# Designing a minibinder for a HigA family antidote protein

The binder covers a surface made of the target's N-terminal loop, the helix that follows it, and a later loop and helix. The target is a HigA family addiction module antidote protein from Candidatus Anaerobiospirillum pullistercoris, and the binder has 93 residues.

Target sequence: MGMYNPPHPGEMLKEFMSDSITVTQLAADLCITRTALSKIVNCKASISPVMAEKLAIAFPFTTPKMWLIWQNDYDLWQIEHDPKKFAAITKNVTPDVLNRAKPDDKPTDDDLDDYI

Starting binder: DDEERRRALKSFAAAARVLLRHFKENRAHRRRRGESASGEDYDEVLIEFVIKFLEKLGSKESRELARKIEKERGRNPYEALLEAYRFVQKELQ

Predicted starting complex, target first:
């Protein structure tokens, strides 16, 4: 069973860094800007696949898969609790894409009358 | 070395407290859809995290606990995390 309201993986990263390394030093070690790392630690930016690889090198008891699954679960939980964000898309694709007629891109006879 | 080991123990304990708090909240609340596939992947990743940390510690006792948790894969990851947390707290005394 998945975790209800999972933490952003930046919370775990902050705890791993805690008394061990500063944001400035870890950012230098990872070859990224302090600002980019600070956003992740403060739960303002997502962990990309490239970042997940870098974090697994820095914290070798972790894996890139762990970082990405932690991020995905956080993101999907946030989306599930904001259903209005996607309401326009839901309306547009009803019935589902596989069950609706293909769009007709050709001009109709009415459109052609304008050119005559 | 001993200071580095102690920092690793403290960092694990702090991260474990974050996860354990969320598990406690999760016992009272379930996702509407019963996301077993997503939940199973998360559970497996958590158990791997615990096992890799205990193996990294490298003591006889931590490796024995890692083997116990590995043998019991598929159990509730909360219990695995709690066992590792208790072990780490004992090591920090």

Every structure and effect on binding here is a model's prediction, presumably a reasonable guess, and none has been measured. Each round tests swaps on the working design, the best binder so far.

## Round 1

Q: What happens with S11D and L19H in the binder's first helix, plus A37V in its loop?

A: Predicted affinity rises, and all three enter the working design. L19 touched only target M12, whereas the histidine ring also reaches target P7 and W70. D11 still rests on target F16 but loses serine's hydrogen bond to that backbone. Position 37 has no lasting contact either way. The pose also shifts, so no single swap can take the credit.

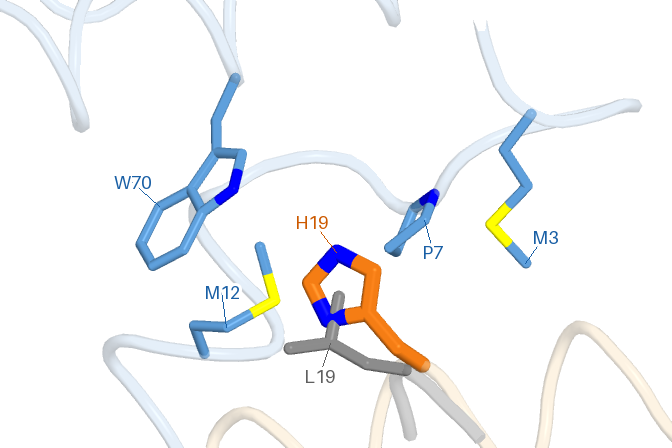
L19H beside target M3, P7, M12 and W70, with the old side chain gray, the new one orange and the target's residues blue. Here and below, any dashes link polar atoms that lie close in one sampled model; the text counts only contacts that most of the models share.

## Round 2

Q: How does the binder respond to R30T in helix 1, with E35H and D41S in the loop?

A: Predicted affinity falls sharply, and the swaps are dropped. Binder R30 lay against target Y4, which E35 and D41 only grazed. Threonine may be too short to replace arginine, but the model cannot place this variant reliably, leaving the cause open.

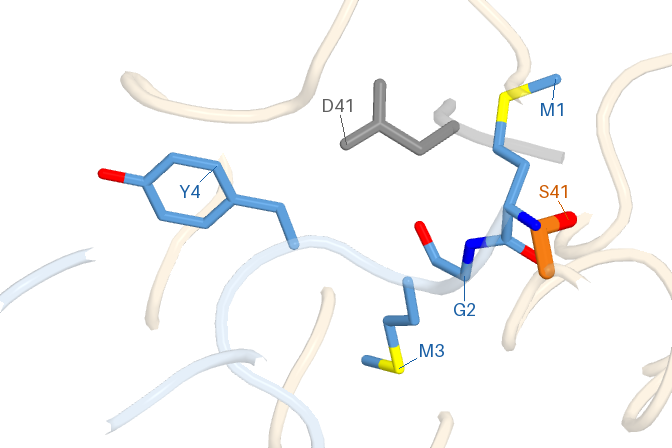
D41S, overlaid on the earlier pose, near target M1, G2, M3 and Y4.

## Round 3

Q: What follows from A15V, V18M and N26Y, all in helix 1?

A: A steep fall in predicted affinity rules out the set. Binder A15 sat against target F16 and W70, V18 against P7, E11, M12 and E15, and N26 hydrogen-bonded to Y4 and N5. All three replacements are larger, so crowding is plausible, though there is no dependable pose to check.

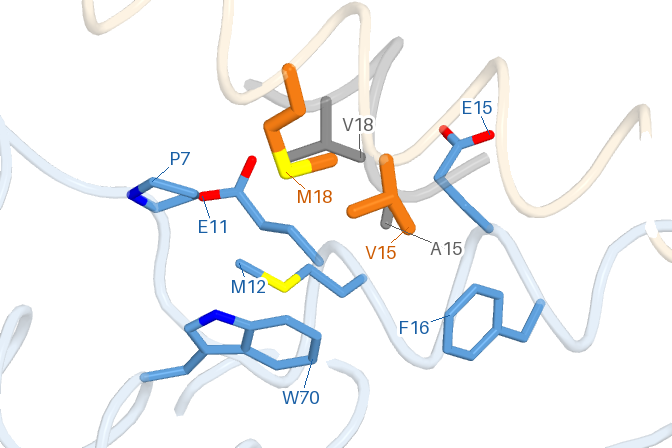
V18M and A15V with target P7, E11, M12, E15, F16 and W70.

## Round 4

Q: What does N26A do alone?

A: Predicted affinity falls, so asparagine stays. Alanine still touches target Y4 but loses the hydrogen bonds to the Y4 and N5 backbone and the N5 side chain. An amide can both donate and accept such bonds, which probably helps it hold this loop.

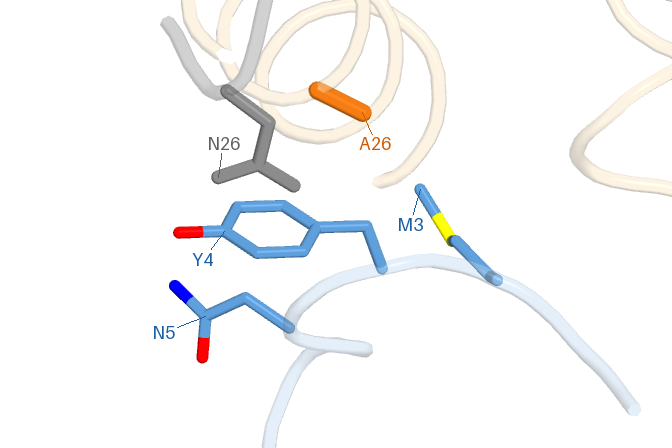
N26A next to target M3, Y4 and N5.

## Round 5

Q: How does R30W, further along helix 1, fare?

A: Predicted affinity falls a long way, and arginine remains. R30 leaned on target Y4, while tryptophan finds no stable contact. The pose shifts and binder N26 loses its bond to the Y4 backbone. A long, flexible, positive side chain may suit this tyrosine better than a rigid ring.

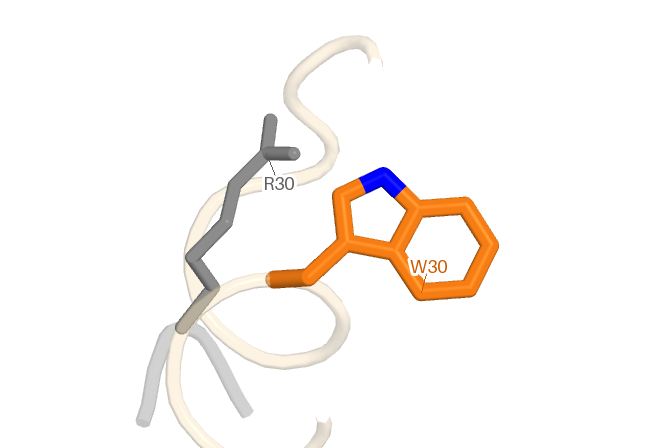
R30W, with the old binder overlaid on the new pose and no target residue near enough to draw.

## Round 6

Q: What comes of A14P and A15G, adjacent in helix 1?

A: The pair is discarded after a large fall in predicted affinity. Binder A14 touched target E15 and F16, and A15 touched F16 and W70. Proline and glycine both tend to destabilize helices, a likely explanation, although the model offers no trustworthy pose.

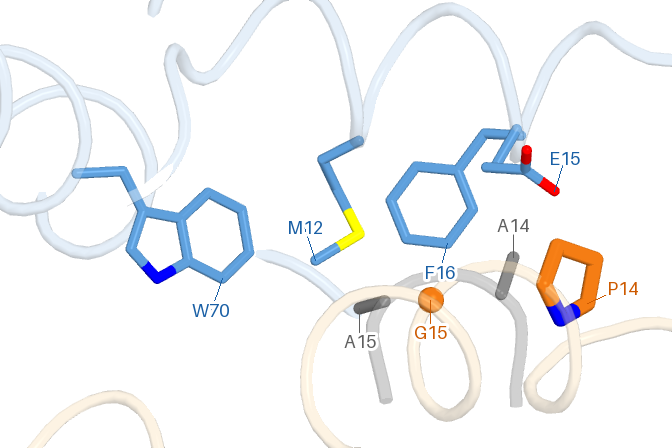
A14P and A15G with target M12, E15, F16 and W70.

## Round 7

Q: What is the effect of H29I in helix 1 and F49M in helix 2?

A: Predicted affinity rises, and both join the working design. F49 contacted target M66, and methionine adds I69, perhaps because its flexible chain adapts to this nonpolar patch. H29 only brushed target Y4, and isoleucine has no persistent contact. Binder R21 loses its salt bridge to target E11. Neither swap is tested alone, so the gain belongs to the pair.

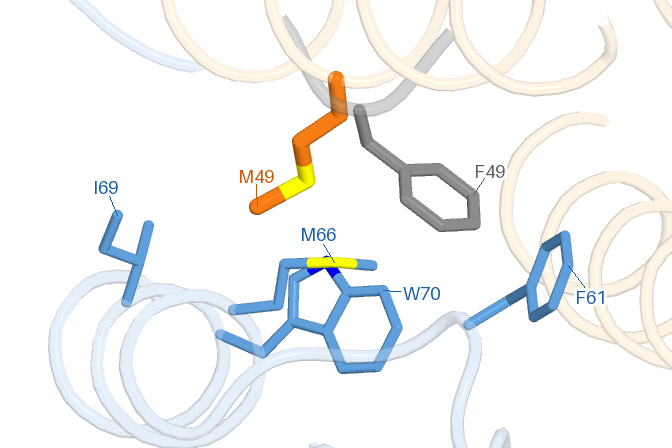
F49M among target F61, M66, I69 and W70.

## Round 8

Q: Where do H19L and R30S in helix 1, with D43H in the loop, lead?

A: Predicted affinity falls heavily, and none is kept. Binder H19 touched target P7, M12 and W70, and R30 touched Y4. D43 lay on target G2 and bonded to the M3 backbone, though near the like-charged D73. With three interface residues replaced and no reliable pose, the blame cannot be assigned.

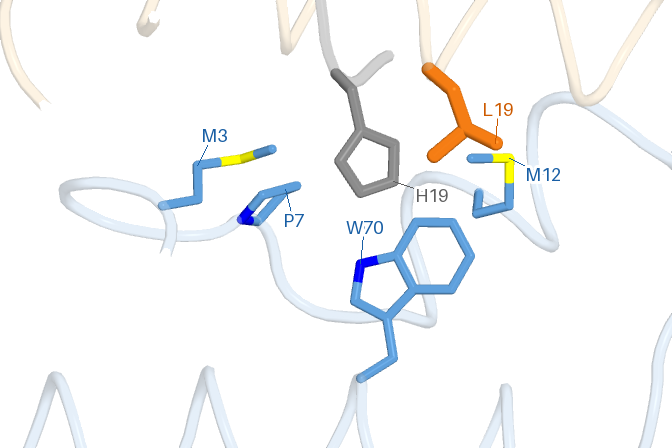
H19L with target M3, P7, M12 and W70.

## Round 9

Q: What if H19L and M49F restore two starting residues?

A: There is a large fall in predicted affinity, so H19 and M49 stay. Leucine trades target W70 for M3, and phenylalanine keeps target M66 but loses I69. Binder H22 also loses its hydrogen bond to target E11. This supports histidine and methionine together without separating their contributions.

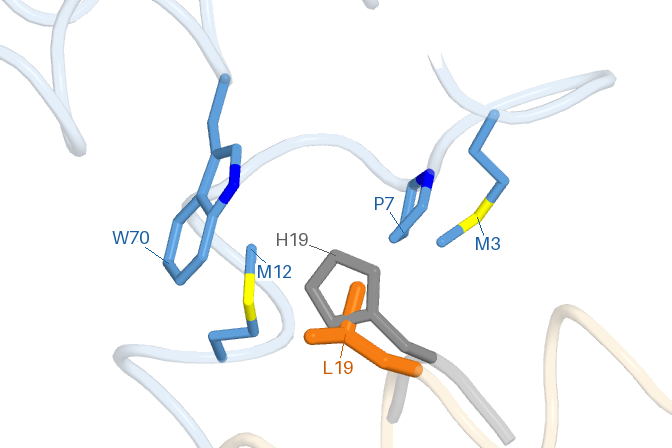
H19L alongside target M3, P7, M12 and W70.

## Round 10

Q: What does D41E in the binder's loop do?

A: Predicted affinity holds about steady, and the working design keeps D41. Aspartate skimmed target Y4, and the longer glutamate skims G2 and M3 as well. The charge is unchanged, and such glancing contacts probably add little.

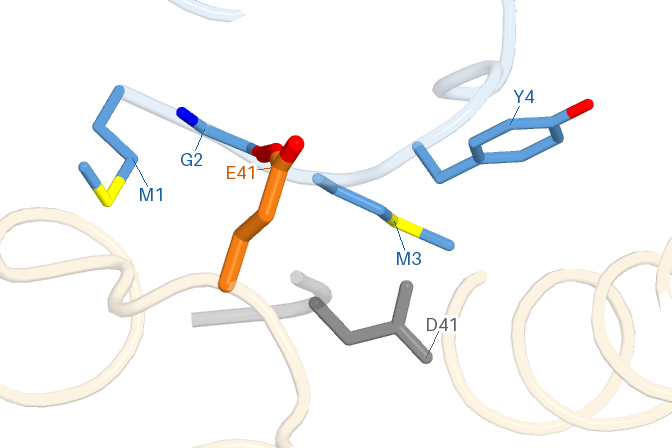
D41E near target M1, G2, M3 and Y4.

## Round 11

Q: What about A8D, early in helix 1?

A: Predicted affinity is essentially unchanged, and the swap is not adopted. Alanine scarcely reached target F61, while aspartate rests against it. A charged group is a poor partner for a nonpolar ring, which may cancel the benefit of closer contact.

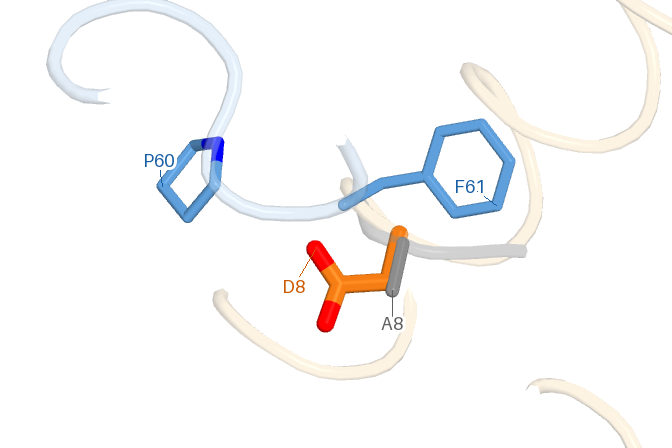
A8D beside target P60 and F61.

## Round 12

Q: How do N26Q in helix 1 and D43Q in the loop perform?

A: Predicted affinity falls steeply, and both are left out. Q26 keeps the hydrogen bond to the target N5 side chain but loses those to the Y4 and N5 backbone. Q43 replaces a likely repulsion from target D73 with a hydrogen bond, yet loses the bond to the M3 backbone. Those backbone bonds may matter more, consistent with N26A.

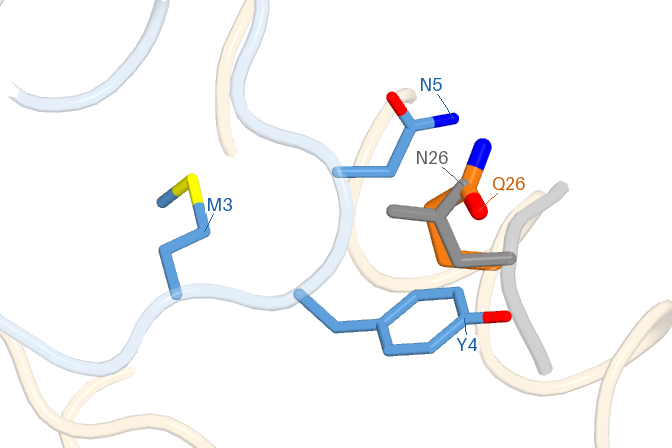
N26Q with target M3, Y4 and N5.

## Round 13

Q: What results from D11H and A14N in helix 1?

A: Predicted affinity falls far below that of the working design, which stays. Position 11 extends from target F16 to F59 and F61. Position 14 gains a hydrogen bond to the target E15 backbone but leaves F16. Meanwhile, binder R17 loses its salt bridge to target E15, and A15 and H19 leave target W70. With gains as well as losses, the contacts do not clearly explain the result.

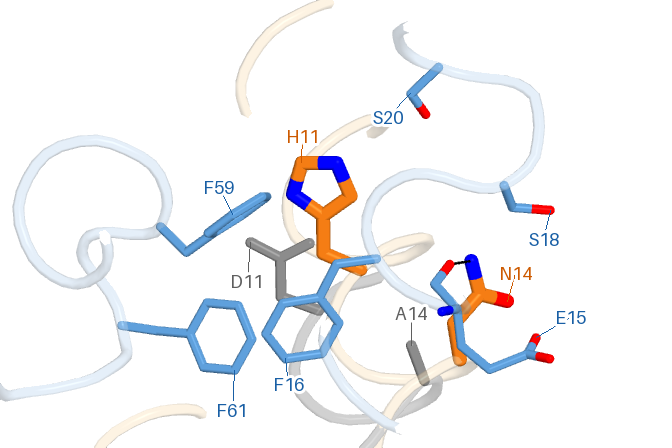
D11H and A14N with target E15, F16, S18, S20, F59 and F61.

## Round 14

Q: What happens with A15R in helix 1?

A: Alanine stays, because predicted affinity falls sharply. Arginine touches the same target residues, F16 and W70, but binder A14, H19 and H22 each lose a contact. A bulky, charged side chain at this aromatic site probably dislodges its neighbors.

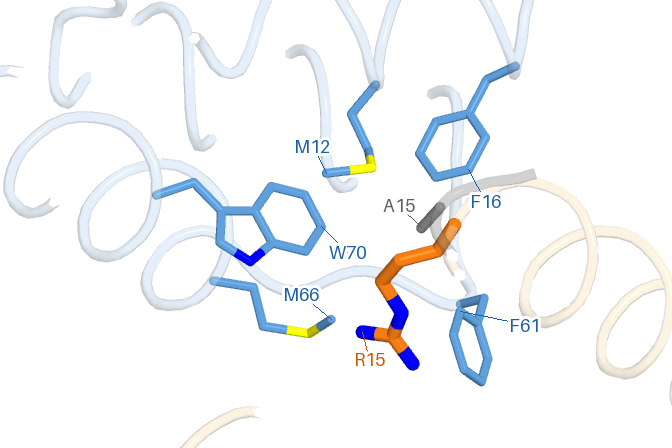
A15R among target M12, F16, F61, M66 and W70.

## Round 15

Q: And V18R, about a helical turn further on?

A: Predicted affinity falls greatly, so valine is retained. V18 nestled among target P7, E11, M12 and E15. Arginine might pair with those glutamates, but the model finds no convincing pose. The site seems to need a compact side chain, which also fits the round containing V18M.

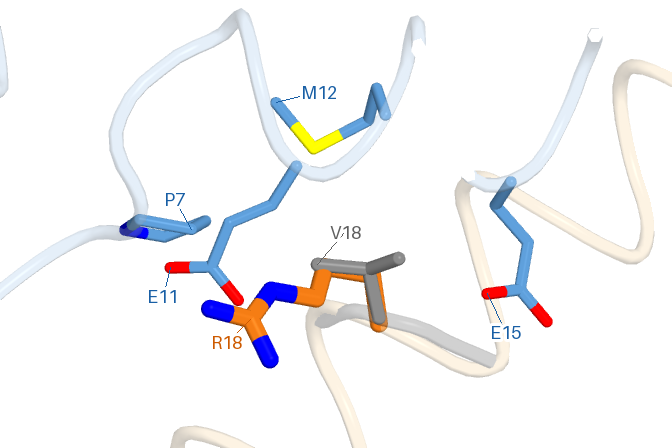
V18R, overlaid on the earlier pose, with target P7, E11, M12 and E15.

## Round 16

Q: What does A8L in helix 1 do?

A: Predicted affinity rises, and leucine enters the working design. It sits against target F61, which alanine hardly reached. Aspartate also made that contact without benefit, so leucine's nonpolar surface probably matters. Binder D11 gains target F59, and A15 gains M12 and F61, although A15 and H19 lose W70 and H19 loses P7.

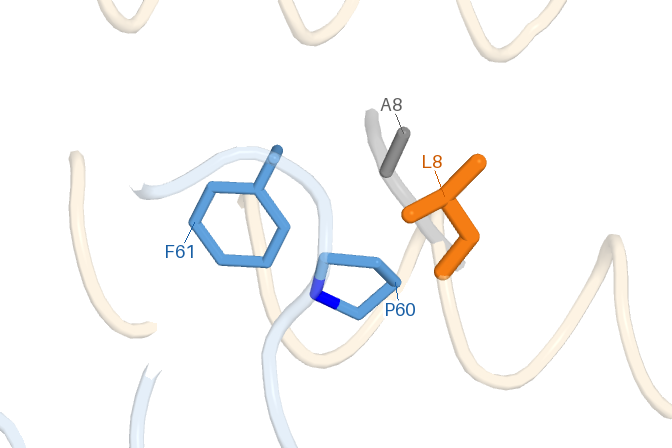
A8L beside target P60 and F61.

## What this target wants

The best design carries A8L, S11D, L19H, H29I, A37V and F49M. Its predicted affinity is far above the starting binder's, and its interface is modelled with confidence.

Final binder: DDEERRRLLKDFAAAARVHLRHFKENRAIRRRRGESVSGEDYDEVLIEMVIKFLEKLGSKESRELARKIEKERGRNPYEALLEAYRFVQKELQ

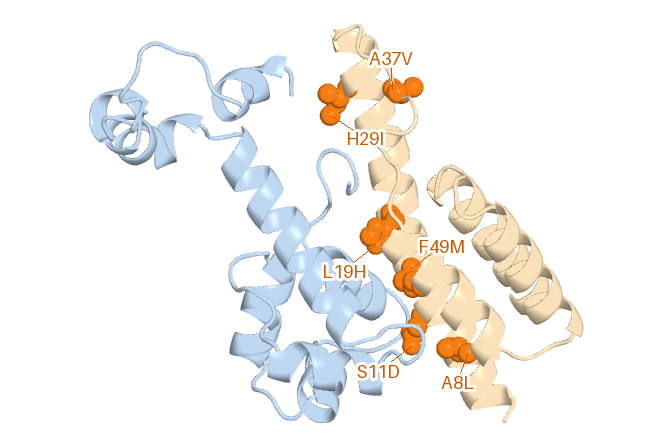
The final complex, with the target pale blue, the binder pale orange and side chains that differ from the start as orange spheres.

The predictions favor nonpolar cover for target F61, supplied by binder L8, F12, M49 and F53, with V45, L46 and M49 covering the patch around target M66 and W70. Where helix 1 meets target M12 and F16, they favor small side chains: alanine at 14 and 15, and valine at 18. H19 and M49 are supported as a pair.

At the target's N-terminal loop, the predictions favor binder N26 for backbone hydrogen bonding and R30 against target Y4. Binder R17 and R21 form salt bridges with target E15, and H22 hydrogen-bonds to target E11, though no round swaps these three.

The predictions argue against bulky, charged residues at binder positions 15 and 18, helix breakers at 14 and 15, and replacing N26 or R30. Trading a backbone hydrogen bond at binder D43 for relief from charge repulsion also looks unpromising, though that swap is never tested alone.